The binder covered a largely hydrophobic surface of the target, a PTB domain engulfment adapter from flowering plants (possibly a single domain of it). On one side lay a helix rich in leucine and alanine, followed by an arginine; on the other, nonpolar patches bordered by polar loops.

Target sequence: MATTLNLGGVKSMDSKGRDEIYVAAMPLRGTKGPAQLLFSSAYSLNLWDLQHYMVIIRPSSPSQPQAFVFDFQPEDPENIYTALAALSGRGIPGIVLERKIACLPKRKCWFVGYSDTDAVERAKRFNEYWDTALRINQHDCRNYTNDLVNCLTGQKHVLEHLRS

Starting minibinder, 89 residues: QEKFFNWWFFLQFIMDVLSEASDEEAEELLKSIQKETNKPLEIIERAASSGGSSSSFEEDPEMQEMIEKAFAKVFELVKNFMKKRKKKN

Predicted complex (target, then binder):
């Protein structure tokens, strides 16, 4: 549960309120096979608090009880060539995704601000203009998260603040 | 849909490590990574352009092994980078 919002309560107003904006970090799913040896070595170094960052919008409207998740990831995440190209500094095909969830994640989910307008519509419009060529450390899920939060709340560099 | 290896998981690992480094340290690590990956990528691109099908490298076990060895070297670079940062902290 987000530490700034509540411990089981609802942070909404009886009158028309503002949409709530969260950042969440979700652990990556490993797969079977020889790559597990590489991940076992990373595990021994305590390196897999591995995180995929995303933006979650909780509309203020009572008629929209679900939350909306937005993220940016590689289009073909299991293609070894695209992984090699990305590590070599190339842009690879990416995709922006939207999905619904019934409730906020209970862990690694942080409230980061309000949007004064329909945040879901603004996020959809943001996605229409987002360059989907993914480049590690230059234009990846962390850049997307920071830029979308800035678009919705005005707060810049939100991920850097969450690490404090 | 199960796959042999989820390379996105490996990329996310790299990005997570980079997110905790200074810009200078992150750029240095990325340059070291590229030194290990540029040649395998060039080999695959040459094979594709010389008349092979666009998916031939995905079915070639020799190419797959080459890429996996490159990723193993990249992982060692990242591991050593993380050890250095832990000693500084």
């Amino acid at each position: 549960m987000a530490t700034t919002l509540n411990l089981g309560g609802v942070k909404s107003m009886d009158s028309k309120g503002r949409d709530e904006i969260y950042v969440a970090a979700m652990p990556l799913r490993g797969t079977k096979g020889p790559a597990q040896l590489l991940f076992s070595s990373a595990y021994s170094l305590n390196l897999w608090d591995l995180q995929h960052y995303m933006v979650i919008i909780r509309p203020s409207s009572p008629s929209q009880p679900q939350a909306f998740v937005f993220d940016f990831q590689p289009e073909d995440p299991e293609n070894i060539y695209t992984a090699l190209a990305a590590l070599s500094g190339r842009g690879i095909p990416g995709i922006v995704l939207e999905r619904k969830i019934a409730c906020l994640p209970k862990r690694k989910c942080w409230f980061v601000g309000y949007s004064d307008t329909d945040a879901v519509e603004r996020a959809k419009r943001f996605n229409e203009y987002w360059d989907t060529a993914l480049r590690i450390n230059q234009h990846d899920c962390r850049n997307y998260t920071n830029d979308l939060v800035n678009c919705l709340t005005g707060q810049k560099h939100v991920l850097e603040h969450l690490r404090s | 849909q199960e796959k042999f290896f989820n390379w996105w998981f490996f990329l996310q690992f790299i990005m997570d490590v980079l997110s905790e480094a200074s810009d200078e340290e992150a750029e240095e690590l990325l340059k070291s990574i590229q030194k290990e990956t540029n040649k395998p990528l060039e080999i695959i691109e040459r094979a594709a352009s010389s008349g092979g099908s666009s998916s031939s490298f995905e079915e070639d076990p020799e190419m797959q092994e080459m890429i996996e060895k490159a990723f193993a070297k990249v992982f060692e670079l990242v591991k050593n980078f993380m050890k250095k940062r832990k000693k500084k902290n």

Binder helix 1 laid W8 against target Q73, P74 and P77, and F9 against target L28 and L50. Helices 2 and 4 gathered around the target helix spanning I80 to S88. All structures and binding effects here came from computation rather than measurement. Each round added substitutions to the parent sequence, meaning the best design so far.

Round 1 predicted that, were the binder to take on I14V+M15Y+F75H, the result would be a loss of binding. In the parent sequence, I14 had grazed target L87, M15 had rested on target I136 and D140, and F75 on target A42. The variant could not be placed reliably, so no new contacts explained the loss. The starting design was kept.

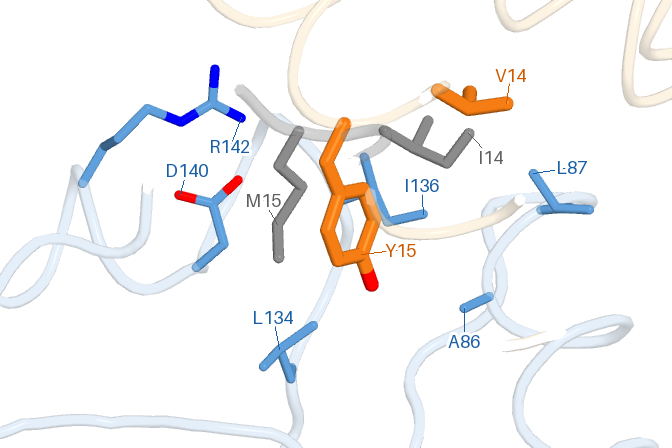
M15Y and I14V near target L87, I136 and D140, with old side chains gray, new ones orange and target residues blue. In every panel, a dashed line is a polar contact in that particular model; the discussion ignores those that don't recur across predictions.

In silico, F10L+L41Q+M82A raised predicted affinity in round 2. The smaller L10 kept only a light touch on target F39, and A82 gave up target L47. In helix 2, Q41 exchanged target Y81 for S88 while staying against L84, A85 and R90. Glutamine may have suited this partly polar end of the target helix, though its effect was not isolated. The variant became the parent sequence.

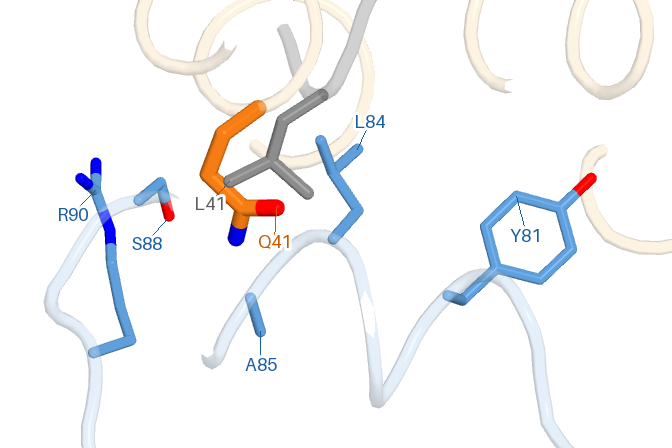
L41Q beside target Y81, L84, A85, S88 and R90.

Following N38K+Q41L+E45P in round 3, the binder was predicted to bind much more weakly. All lay in helix 2: K38 no longer brushed target R90, L41 lost target S88, and P45 lost the salt bridge to target R90. Removing an acid and adding a lysine near an arginine was probably unfavorable, and proline can also distort a helix. The set was discarded.

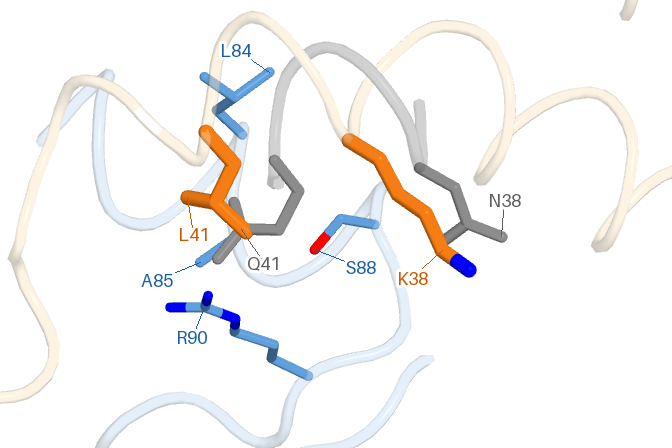
Q41L and N38K near target L84, A85, S88 and R90.

The computed summary for round 4, F4H+T37A+E58Q+I67V: a neutral change. In helix 2, A37 lost target L84 and a hydrogen bond to the backbone of target L87. Q58 stayed on target Y81 without its former hydrogen bond, while H4 only skimmed the target. V67 preserved helix 4's contacts with target I80, Y81 and L84, suggesting that a smaller branched side chain sufficed. The parent sequence stood.

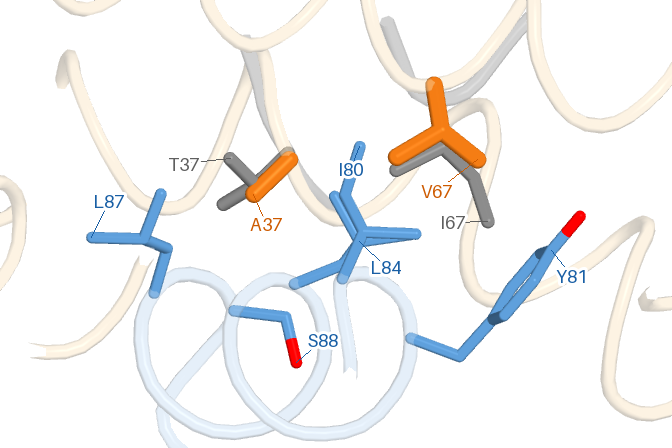
T37A and I67V with target I80, Y81, L84, L87 and S88.

Were the binder to adopt P40E+I44L+I67M+F71L, round 5 predicted, binding would weaken. E40, L44 and M67 kept their predecessors' partners on the target helix, but L71 no longer reached target A83 and L87, and binder T37 also lost target L87. Thinner coverage, or a charge at position 40 beside nonpolar target L84, might have contributed. None was retained.

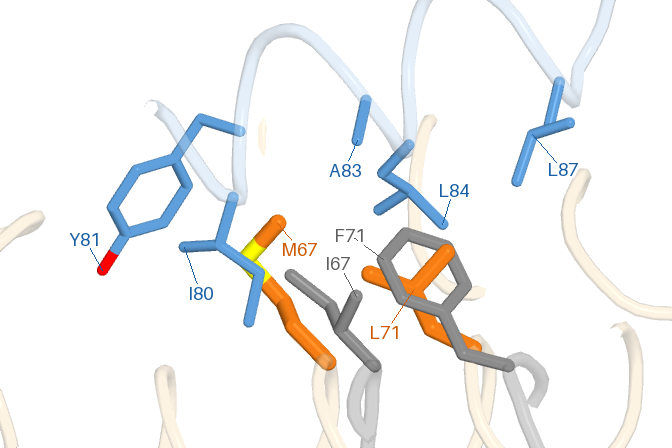
F71L and I67M against target I80, Y81, A83, L84 and L87.

In silico, round 6's F5L+E20K+L30F left predicted affinity about the same. In helix 2, F30 traded target N137 for L87, G89 and I136. In helix 1, K20 formed a salt bridge with target D49, where glutamate had merely brushed target R163, and loop position 5 remained peripheral. Added contacts thus brought no net benefit, and the parent sequence stayed.

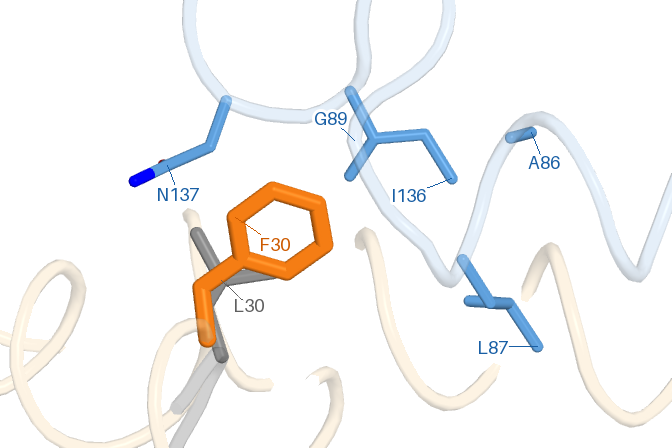
L30F among target L87, G89, I136 and N137.

Following D16E+I44L+R85W in round 7, the binder was expected to bind about as strongly as before. In helix 1, D16 had leaned on target L50, whereas the longer E16 only grazed target D49, L50 and Q51. L44 met target Y81 as isoleucine had, and position 85 had no lasting partner either way. Conservative chemistry at the interface plausibly explained the result. Nothing was carried forward.

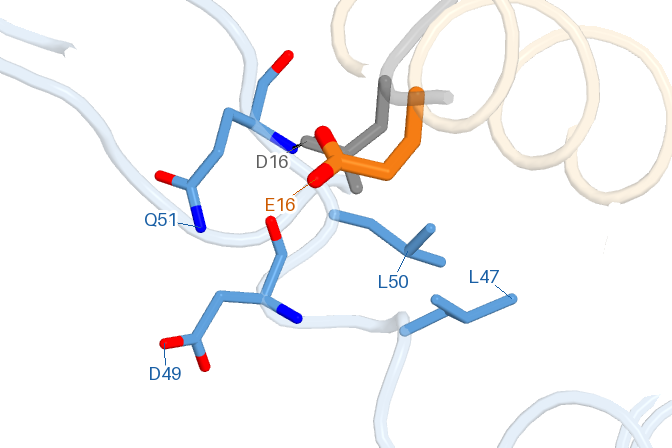
D16E near target L47, D49, L50 and Q51.

The predicted summary for round 8, F4Q+Q34M+N38W+E45R: a large setback. Previously, F4 had been unengaged, Q34 had lain against target S88, N38 had skimmed target S88 and R90, and E45 had paired with that arginine. No dependable bound structure emerged, so repulsion between binder R45 and target R90, or crowding by tryptophan, remained conjecture. The variant was dropped.

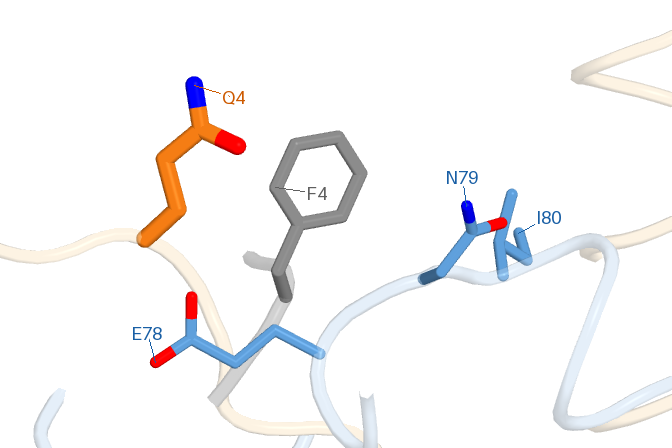
F4Q near target E78, N79 and I80, with the variant laid onto the parent sequence's pose.

Round 9 predicted that taking on F4K+Q12T+I67Y would cost binding. K4 just reached target E78, T12 kept glutamine's contact with target L28, and Y67 kept isoleucine's with target I80, Y81 and L84. Elsewhere, binder D16 left target L50 and binder P40 left target L84. The bulky tyrosine may have shifted the fit, but the contacts gave no clear cause. The parent sequence was kept.

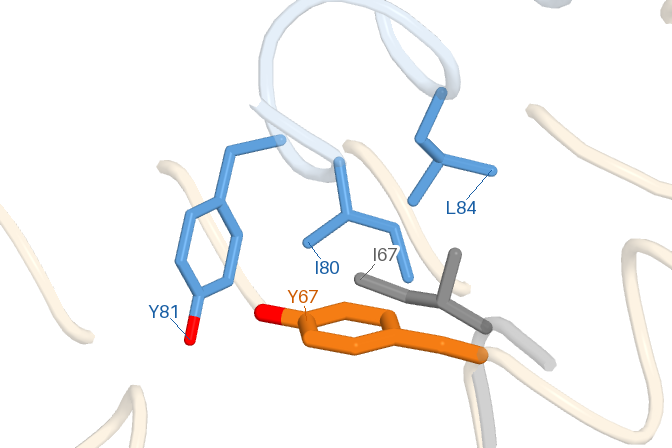
I67Y against target I80, Y81 and L84.

In silico, Q1R+T37I+F75V+R85Q sharply lowered predicted affinity in round 10. I37 still touched target L84, L87 and S88 but lacked threonine's hydrogen bond. Alanine had lost that bond in a neutral round, so isoleucine's bulk was a likelier problem. In helix 4, V75 stayed on target L38, though losing the aromatic ring may also have mattered. R1 and Q85 had no stable partners. The set was rejected.

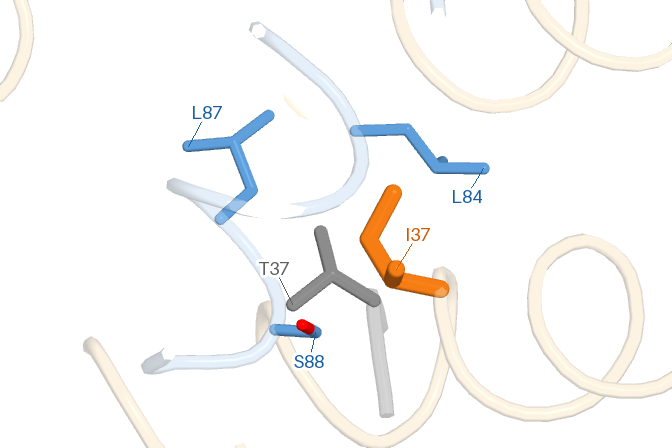
T37I beside target L84, L87 and S88.

The computed summary for round 11, F5Q+E68K+F71L: essentially no change. Q5 grazed target E78 as phenylalanine had, K68 settled more fully on target I80, and L71 held target I80 and A83 while losing L84 and L87. Unless its companions compensated here, F71L alone was unlikely to explain round 5. The parent sequence stood.

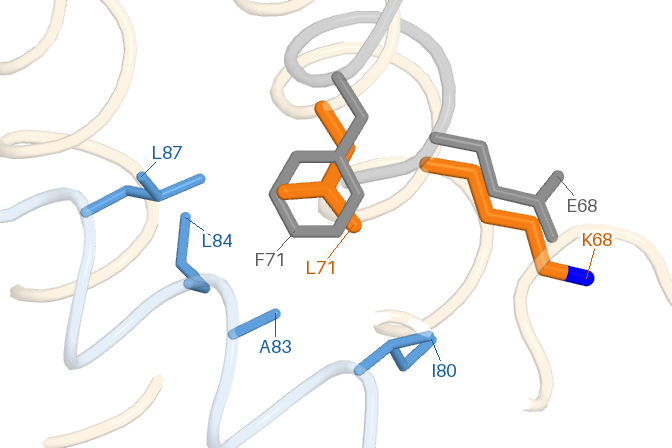
F71L and E68K with target I80, A83, L84 and L87.

Were the binder to carry F4P+F5V+E59I, round 12 predicted, binding would stay about level. In the opening loop, P4 brushed target E78 and V5 moved onto target A35. In helix 3, I59 drew closer to target Y81, but binder F57 and E58 lost their hydrogen bonds to it. Gains and losses may have cancelled, and the substitutions were not kept.

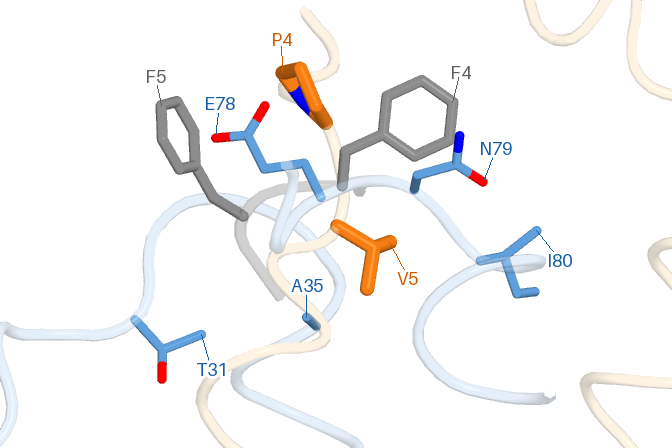
F4P and F5V near target T31, A35 and E78.

In silico, round 13's D16N+L30Q+F75Y+R85L raised predicted affinity. N16 kept target L50 and added a hydrogen bond to the backbone of target Q51. Q30 exchanged contact with target N137 for a hydrogen bond to the backbone of target I136. Y75 shifted from target L38 to F39, while L85 remained unengaged. Amides can donate hydrogen bonds, unlike aspartate or leucine, which may have suited these stretches of accessible backbone. The whole set entered the parent sequence.

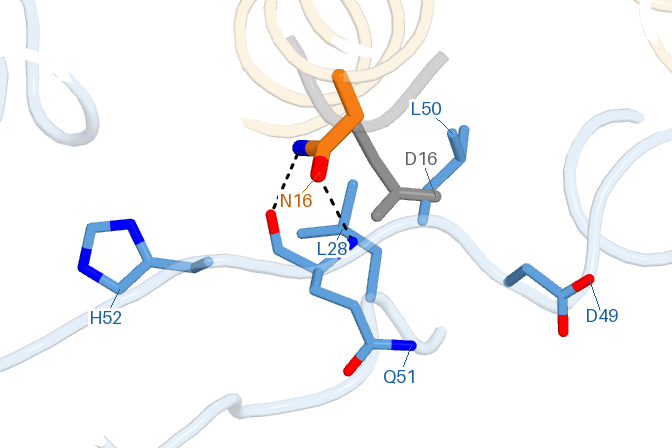
D16N beside target D49, L50, Q51 and H52.

Following L18G+Q30F+E45W in round 14, modelled binding was weaker. G18 in helix 1 retained little of leucine's contact with target N137. F30 lay against target I136 and N137 without glutamine's hydrogen bond, and W45 lost the salt bridge to target R90. Any of these losses could have contributed, and the variant was set aside.

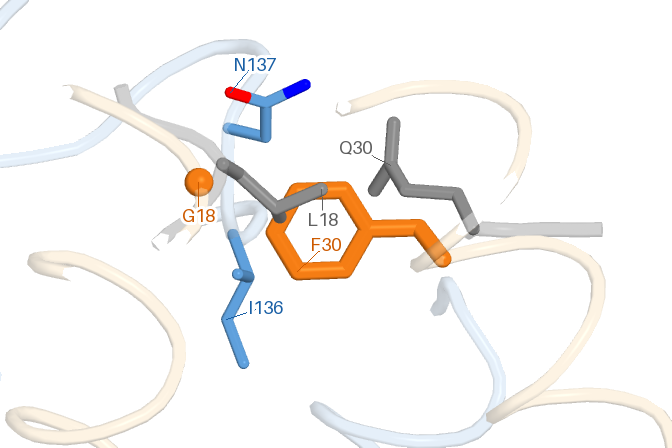
Q30F and L18G near target I136 and N137.

The predicted summary for round 15, W7A+S19G+M63V: an improvement. In helix 1, A7 sat against target E78 and I80, where tryptophan had met target I80 and A83. G19 gave up hydrogen bonds to target R142 and R163, and V63 skimmed target Y81 as methionine had. Smaller side chains might have eased the fit, but the contacts did not explain the gain. These substitutions were carried forward.

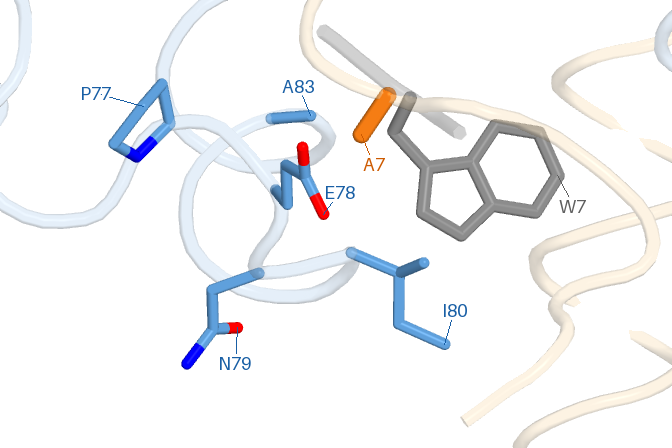
W7A near target P77, E78, I80 and A83.

That variant was the best overall, with far better predicted binding than the start. It combined F10L+L41Q+M82A, D16N+L30Q+F75Y+R85L and W7A+S19G+M63V.

Final sequence: QEKFFNAWFLLQFIMNVLGEASDEEAEELQKSIQKETNKPQEIIERAASSGGSSSSFEEDPEVQEMIEKAFAKVYELVKNFAKKLKKKN

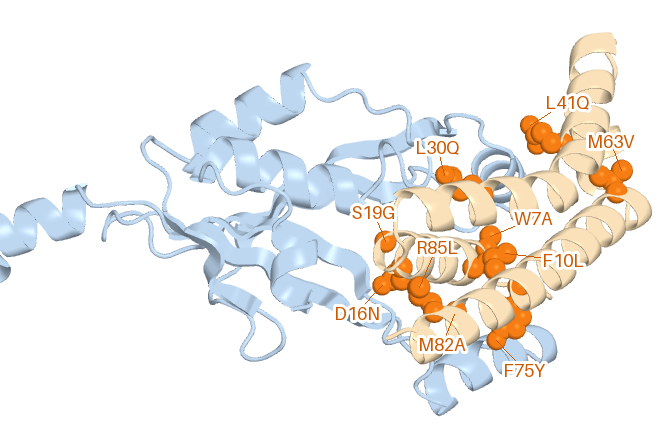
The final complex, with the target pale blue, the binder pale orange and side chains that differ from the start as orange spheres.

The predictions favored a hydrophobic core to the interface. Binder W8 lay on target P74 and P77, and binder F9 and F13 around target L50, while binder L11, I33, I44, I67 and F71 covered the target helix from I80 to L87. Around that core they favored polar side chains: amides at binder positions 16 and 30 for the target backbone, glutamine at 41 near target S88, and glutamate at 45 opposite target R90. The best design also had small residues at 7 and 19, and tyrosine at 75 against target L38 and F39.

Because substitutions always came in groups, these preferences remained inferences. The most consistent warning was against replacing binder E45, since every round that did so weakened predicted binding. The predictions also argued against isoleucine at binder position 37, methionine or tyrosine at 67, and histidine or valine at 75. They favored compact side chains at 37 and 67, a large aromatic one at 75, and an acid kept facing target R90.